Target, aminodeoxychorismate lyase from Clostridiales bacterium GWB2_37_7: MTLDQVVILASIIEREAKWDKDRKTISAVFHNRLKKNMKLESCATVQYLLKDQKPDLTYEDLKVDSPYNTYMYAGLPIGPISSPGAKSIEAALYPDDVDYLFFFVSKDGSHIFSRTYEEHLNAQNKLK

Starting design, a 64-residue minibinder: QSSAASLSRVAGGLNPQPGMTRKEAIEYMRKIIEVPRNMGASEEELEELREYYRDILEREYPNQ

Predicted starting complex, target first:
């Protein structure tokens, strides 16, 4: 990764993570998706391109045609979406060594990680 | 109208994976729609998700 790519990834981690303990694992998911050419699908990138004017996004919002929109284009967004702190930069450089590809945010703000789509669906259904 | 709360809880897995055929992508989309349905999404919300998937199919999985 180039320095610019590290900063961009860290800026996404900065906005995704609520807890420091999740930063390196969130980074691992994004690194694994980049390696597989999967879309990052970060809501934070869409909120940024809408200038944080909508606390609740709609499915229509995810279709906005922008190089920042990680629901529409694979890879990193074209630029940073925040000023990342040192812990987010560290996580971008040194992700956890795990094979997770999915996560969702539970009610308490913690992230729940999964390796496969089936695990991801099962975990979401258990949290009803 | 309230789909953003669902979206902020689900990061990843909305779009089909790269390399899928159109038929595989449609099957994937049918499975994903059941997540918000099982969580109590309105029919209006589910229709918005179907429109999202229709646009993805036409854009990225044309011609089947």
């Amino acid at each position: 990764m180039t320095l610019d790519q590290v900063v961009i990834l860290a800026s996404i981690i900065e906005r995704e993570a609520k807890w420091d303990k999740d930063r390196k694992t969130i980074s691992a998911v994004f690194h694994n998706r980049l390696k597989k050419n999967m879309k990052l699908e970060s809501c934070a990138t869409v909120q940024y391109l809408l200038k944080d004017q909508k606390p609740d996004l709609t499915y229509e919002d995810l279709k906005v045609d922008s190089p920042y929109n990680t629901y529409m284009y694979a890879g990193l967004p074209i630029g940073p979406i925040s000023s990342p702190g040192a812990k987010s930069i560290e996580a971008a450089l040194y992700p956890d060594d795990v094979d997770y590809l999915f996560f969702f945010v539970s009610k308490d703000g913690s992230h729940i990680f999964s390796r496969t789509y089936e695990e991801h669906l099962n975990a979401q259904n258990k949290l009803k | 109208q309230s789909s953003a709360a669902s979206l902020s809880r689900v990061a990843g897995g909305l779009n089909p994976q790269p390399g899928m055929t159109r038929k595989e992508a449609i099957e994937y989309m049918r499975k994903i729609i059941e997540v918000p349905r099982n969580m109590g999404a309105s029919e209006e919300e589910l229709e918005e998700l179907r429109e999202y998937y229709r646009d993805i199919l036409e854009r990225e999985y044309p011609n089947q």

An extended binder loop runs along target strand residues F103 and V105 and hydrogen-bonds to target E41 and H120. Binder helix 1 faces target Y117 and L121, while helix 2 faces target K39, Y59, L62, K63 and M72. All structures and binding effects here are computed rather than measured, and may be mistaken. Each step is compared with the parent sequence, the best design up to that point.

## Step 1: Y52D

Binder Y52, in helix 2, rests against target L62, K63 and M72. In the Y52D variant, predicted recognition of the target is far poorer than in the parent sequence, which is kept. No reliable complex emerges, probably because a short, charged aspartate cannot cover the largely nonpolar surface beneath the ring.

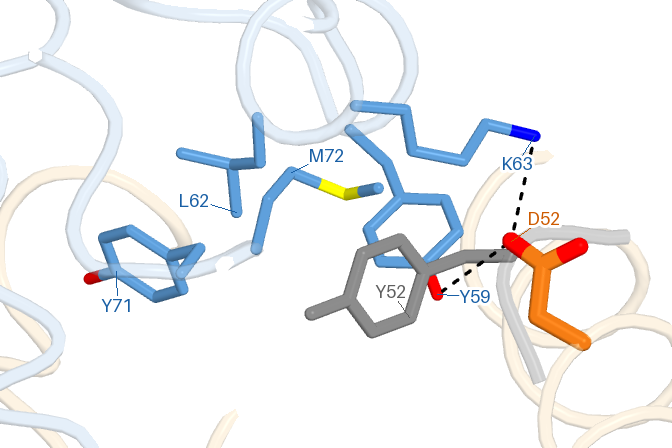
Y52D, with the old side chain gray, the new one orange, and target Y59, L62, K63, Y71 and M72 blue. The close-ups each come from a single predicted structure, whose polar contacts are dashed; the text follows the consensus of the predictions, so the two can differ.

## Step 2: G12R

The backbone of binder loop residue G12 hydrogen-bonds to target H120. Modeling suggests that G12R greatly loosens binding, and the swap is dropped. The binder cannot be placed with confidence. This position may need glycine's small size or backbone flexibility.

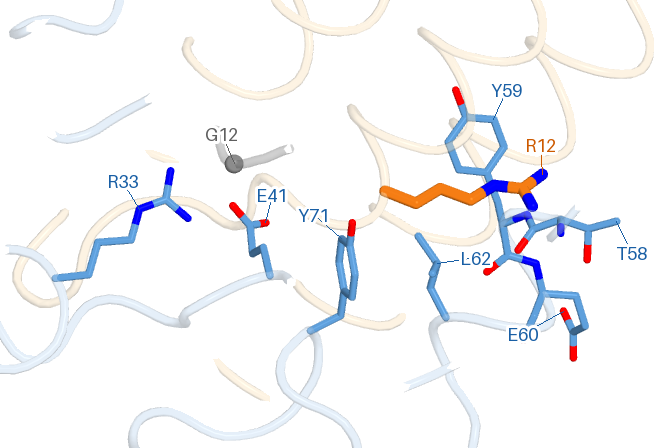
G12R laid onto the parent pose, with target R33, E41, Y59 and Y71.

## Step 3: L49Y

Binder L49, in helix 2, contacts target Y59. L49Y is predicted to be unfavorable for binding and is not kept. The tyrosine still meets target Y59, but binder L14 no longer does, suggesting that the larger ring disturbs their shared packing.

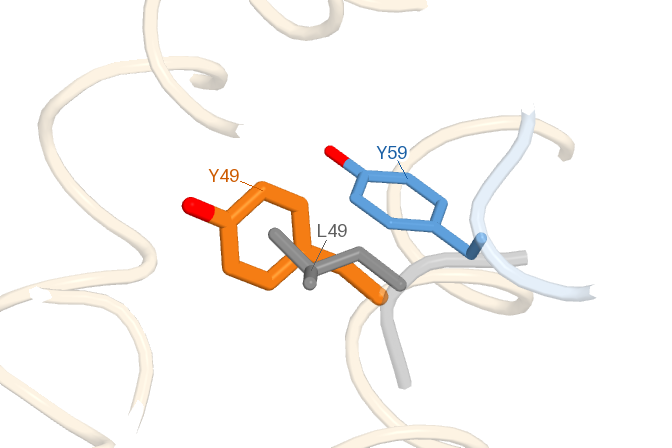
L49Y beside target Y59.

## Step 4: S3A/S8F/R9H

In the binder loop, S3 touches target Y59, S8 grazes target C43 and V105, and R9 pairs with the V105 backbone. In simulations, the S3A/S8F/R9H variant is predicted to bind about as favorably as the parent sequence, which stays.

Binder F8 lies against target L57, T58, Y59 and L62, and its backbone hydrogen-bonds to Y71. However, binder H9 loses the strand pairing, A3 has no steady contact, and A4 and L7 release target L57 and Y59, respectively. Gains and losses may cancel.

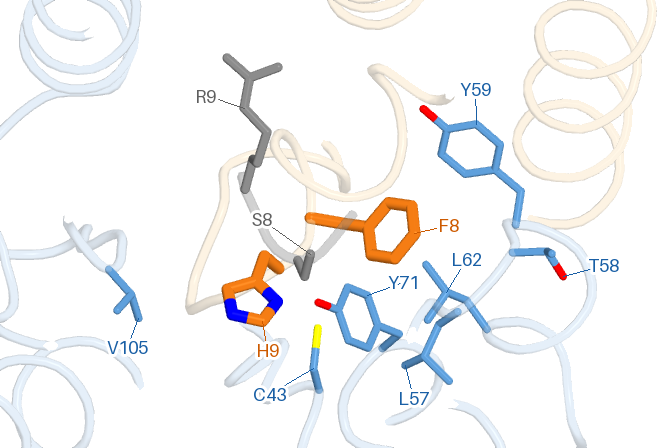
S8F and R9H with target C43, L57, Y59, Y71 and V105, the parent binder laid onto the new pose.

## Step 5: S3A/L14F/I56M

Binder S3 touches target Y59. Loop residue L14 contacts target Y59 and Y71 and bonds through its backbone to E41, while helix 2 residue I56 brushes target K39 and M72. The S3A/L14F/I56M variant's predicted affinity sinks below that of the parent sequence, and it is set aside.

The binder shifts, gaining contacts that include M56 against target K39. Binder F14 disengages, however, and G13 and N15 lose their backbone bonds to target E41. This disruption may explain the result, though no single swap can be blamed.

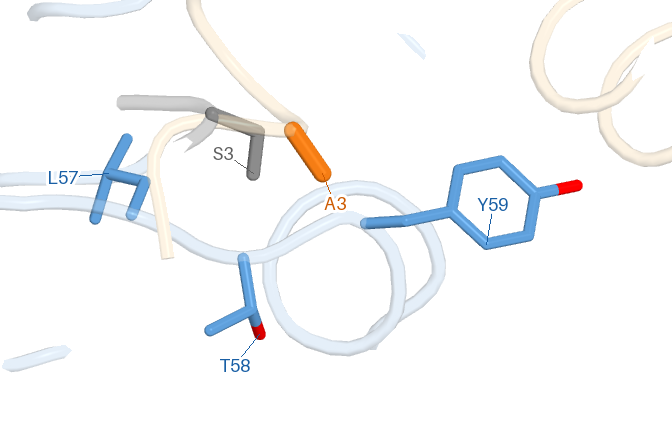
S3A near target L57, T58 and Y59.

## Step 6: A11E/L49H/I56M

Binder loop residue A11 sits against target F103 and pairs with its backbone. Binder L49 contacts target Y59, and I56 grazes target K39 and M72. In the A11E/L49H/I56M variant, predicted recognition is far poorer, and the variant is discarded. It has no dependable pose. Crowding and buried charge at position 11 are plausible causes, but the swaps are not separated.

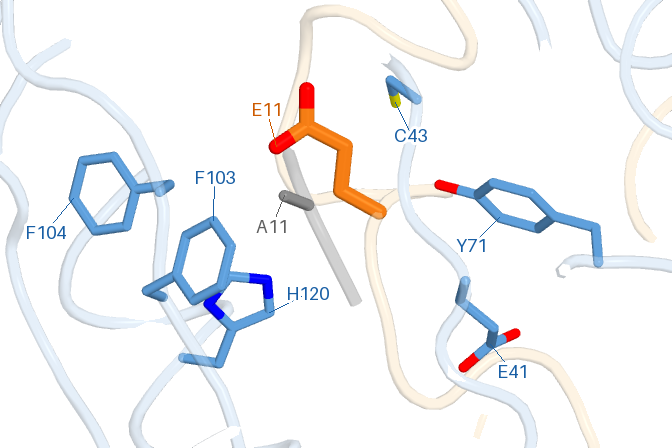
A11E among target E41, C43, Y71, F103, F104 and H120.

## Step 7: I56Y

Binder I56 only skims target K39 and M72. The modeled complex suggests that I56Y leaves binding essentially unchanged, so the parent sequence stays. The tyrosine merely brushes target K39, and binder A4 lets go of target L57. That N-terminal contact appears to matter little.

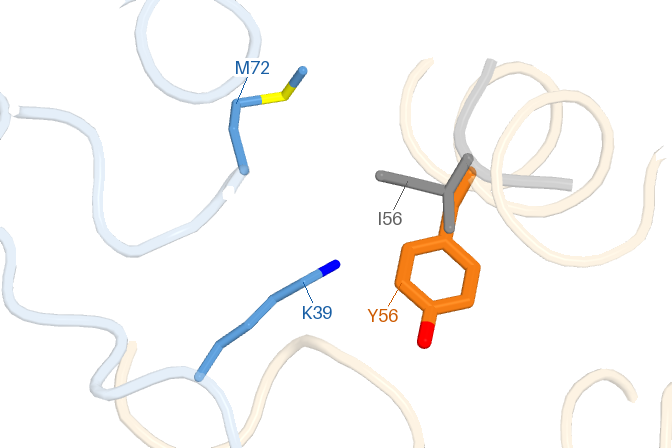
I56Y near target K39 and M72.

## Step 8: A11S/V35F/R59K

Binder A11 pairs with target F103, V35 in helix 1 contacts target L121, and R59 in helix 2 grazes target M72. A11S/V35F/R59K is predicted to be favorable for binding and becomes the parent sequence.

Binder S11 keeps the F103 contacts and adds hydrogen bonds to target R33 and the backbones of L40 and E41. Binder F35 spans target L121 and Q124, K59 meets target Y73, and V10 gains target F104. Binder A4 and Y28 release target L57 and Y117, respectively. A small hydroxyl satisfying nearby polar groups and a broader ring could both help, but neither is tested alone.

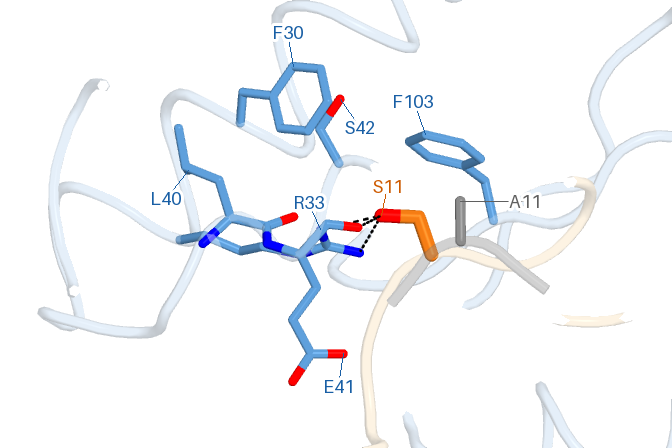
A11S among target F30, R33, L40, E41, S42 and F103.

## Step 9: L7M

Binder loop residue L7 nestles against target T58, Y59 and L62. In simulations, the L7M variant is predicted to bind less favorably than the parent sequence, so leucine stays. Methionine makes no steady contact, perhaps because its flexible chain fits this patch less well than branched leucine.

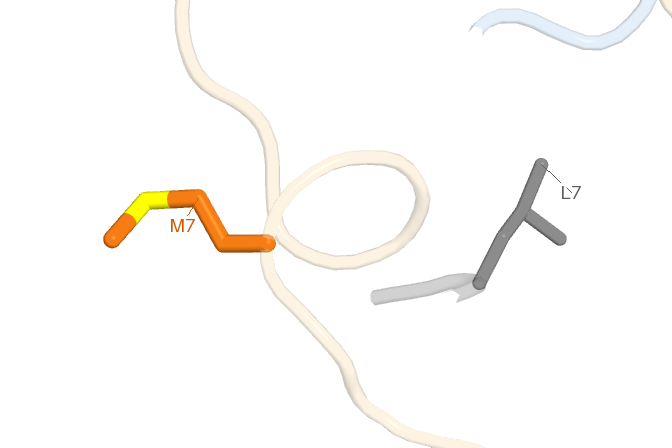
L7M with the parent binder laid onto the new pose and no target residue close enough to draw.

## Step 10: S11N/L49E/I56L

Binder S11 bonds to target R33, L40, E41 and F103, L49 contacts target Y59, and I56 skims target K39 and M72. The S11N/L49E/I56L variant's computed affinity falls far below that of the parent sequence, which is retained. No credible complex forms. Asparagine may overfill the serine site, or glutamate may suit the target Y59 ring poorly.

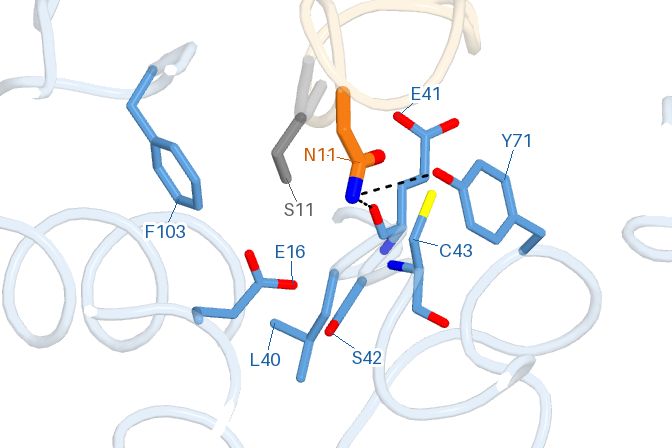
S11N among target E16, L40, E41, Y71 and F103.

## Step 11: S11L/E45F/I56L

Binder S11 holds the same polar network, while in helix 2, E45 grazes target Y59 and I56 grazes target K39 and M72. In the S11L/E45F/I56L variant, predicted recognition is far poorer, and the swaps are dropped. Its placement is uncertain. Leucine adds bulk and removes the hydroxyl, which fits a size limit at position 11, although the other swaps may contribute.

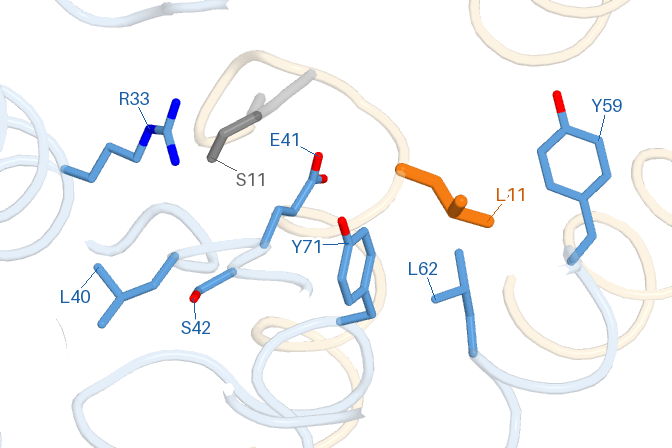
S11L laid onto the parent pose, with target R33, L40, E41, S42 and Y71.

## Step 12: E51K

Binder E51, in helix 2, lies near the like-charged target E60. The modeled complex suggests that E51K loosens binding, so glutamate stays. The lysine just reaches target K63, and binder E48 loses contact with target Y59. The swap may trade one repulsion for another.

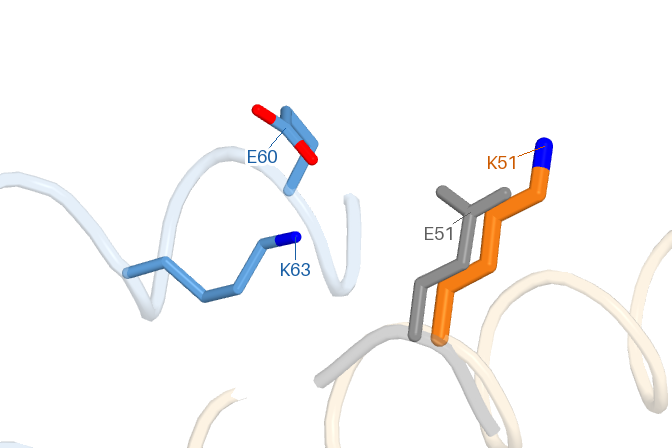
E51K near target E60 and K63.

## Step 13: E60T

The binder's own E60, in helix 2, forms a salt bridge with target K39. E60T is predicted to be strongly unfavorable for binding and is rejected. No trustworthy pose remains, probably because short, neutral threonine cannot replace the charge pair.

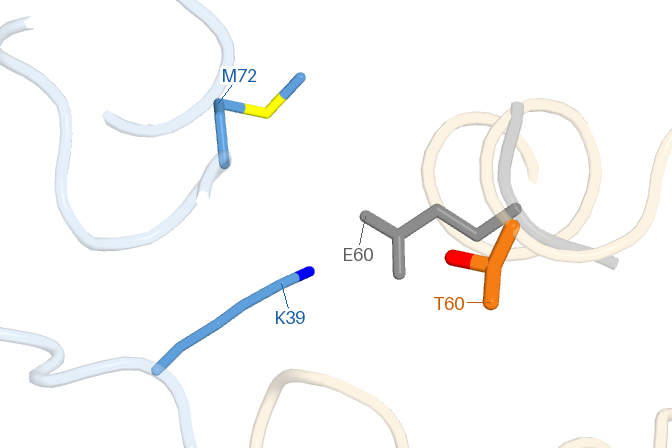
E60T laid onto the parent pose, with target K39 and M72.

## Step 14: K59E

Binder K59 leans on target Y73. From simulations, the K59E variant is expected to bind far less favorably than the parent sequence, so lysine stays. The model settles on no reliable arrangement. Since both arginine and lysine support a complex, this position may prefer a long, positive side chain.

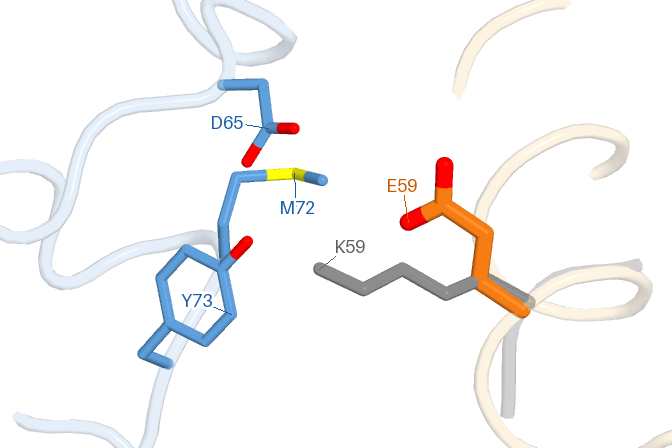
K59E laid onto the parent pose, with target D65, M72 and Y73.

## Step 15: I32R

Binder I32, in helix 1, contacts target Y117. The I32R variant's predicted affinity rises above that of the parent sequence, and the swap is carried forward. Arginine keeps the contact and adds a hydrogen bond to Y117, which binder Y28 also touches again. Its long stem and polar tip likely suit both the ring and the hydroxyl of tyrosine.

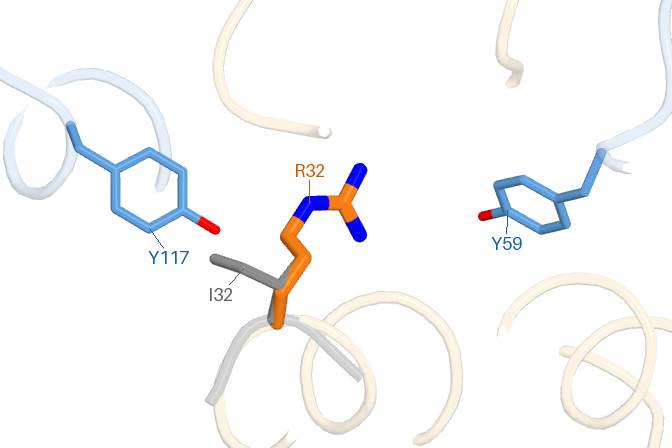
I32R with target Y59 and Y117.

## Step 16: P36E

Binder P36, in helix 1, lightly brushes target Y59. In the P36E variant, predicted recognition improves, making it the new parent sequence. Glutamate is equally peripheral, but binder M39 now meets target Q124 and N125. The benefit may be indirect, with proline's removal letting the helix seat M39 better.

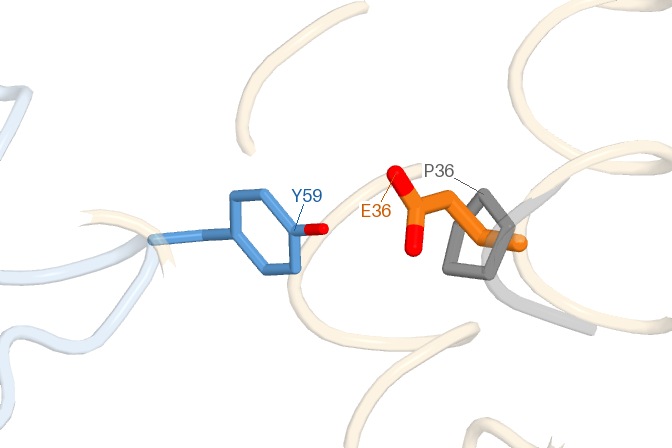
P36E near target Y59.

## Step 17: E36W

Binder E36 makes only glancing contact with target Y59. The modeled complex suggests that E36W loosens binding, so glutamate stays. Tryptophan skims target Y59 and Q124, while binder M39 loses Q124. The bulky ring may displace methionine without replacing its packing.

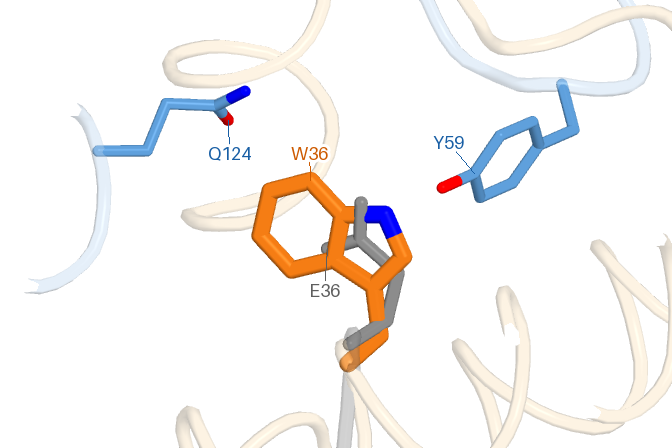
E36W near target Y59 and Q124.

## Step 18: A5S/K23E/E48A

Binder A5 in the loop and K23 in helix 1 have no steady target contact, while E48 in helix 2 touches target Y59. A5S/K23E/E48A is predicted to be roughly neutral for binding and is not adopted. Binder S5 grazes target D56, E23 remains free, and A48 still touches target Y59, suggesting that the carboxylate at position 48 is dispensable.

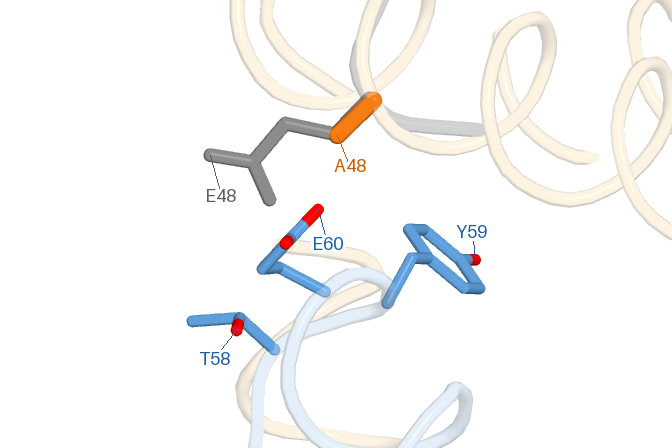
E48A beside target T58, Y59 and E60.

## Final design and target preferences

The best design carries A11S/I32R/V35F/P36E/R59K and is predicted to bind far better than the start, with a confidently modeled interface.

Final sequence: QSSAASLSRVSGGLNPQPGMTRKEAIEYMRKRIEFERNMGASEEELEELREYYRDILEKEYPNQ

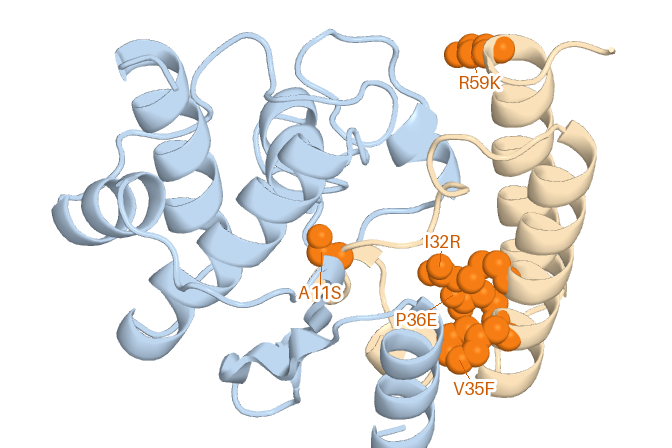
The final complex, with the target pale blue, the binder pale orange and side chains that differ from the start as orange spheres.

The predictions favor a close-fitting binder loop whose backbone, from R9 to N15, hydrogen-bonds to target V105, F103, H120 and E41. They favor glycine at binder position 12 and a small residue at 11, where serine also reaches target R33. Leucines at binder positions 7, 14 and 49 suit the surface around target Y59.

In helix 1, the preferred design places R32 at target Y117, with F35 and M39 along the target's L121 to N125 stretch. Glutamate at 36 is favored over proline or tryptophan. In helix 2, the models favor aromatic Y52 against target L62, K63 and M72, a positive residue at 59, and acidic E60 opposite target K39. Binder positions 48 and 56 appear more tolerant.

The predictions argue most strongly against aspartate at binder position 52, arginine at 12, glutamate at 59 and loss of the salt bridge at 60. L7M, L49Y and E51K are also disfavored. Larger residues at 11 appear risky, although they are tested only alongside other swaps.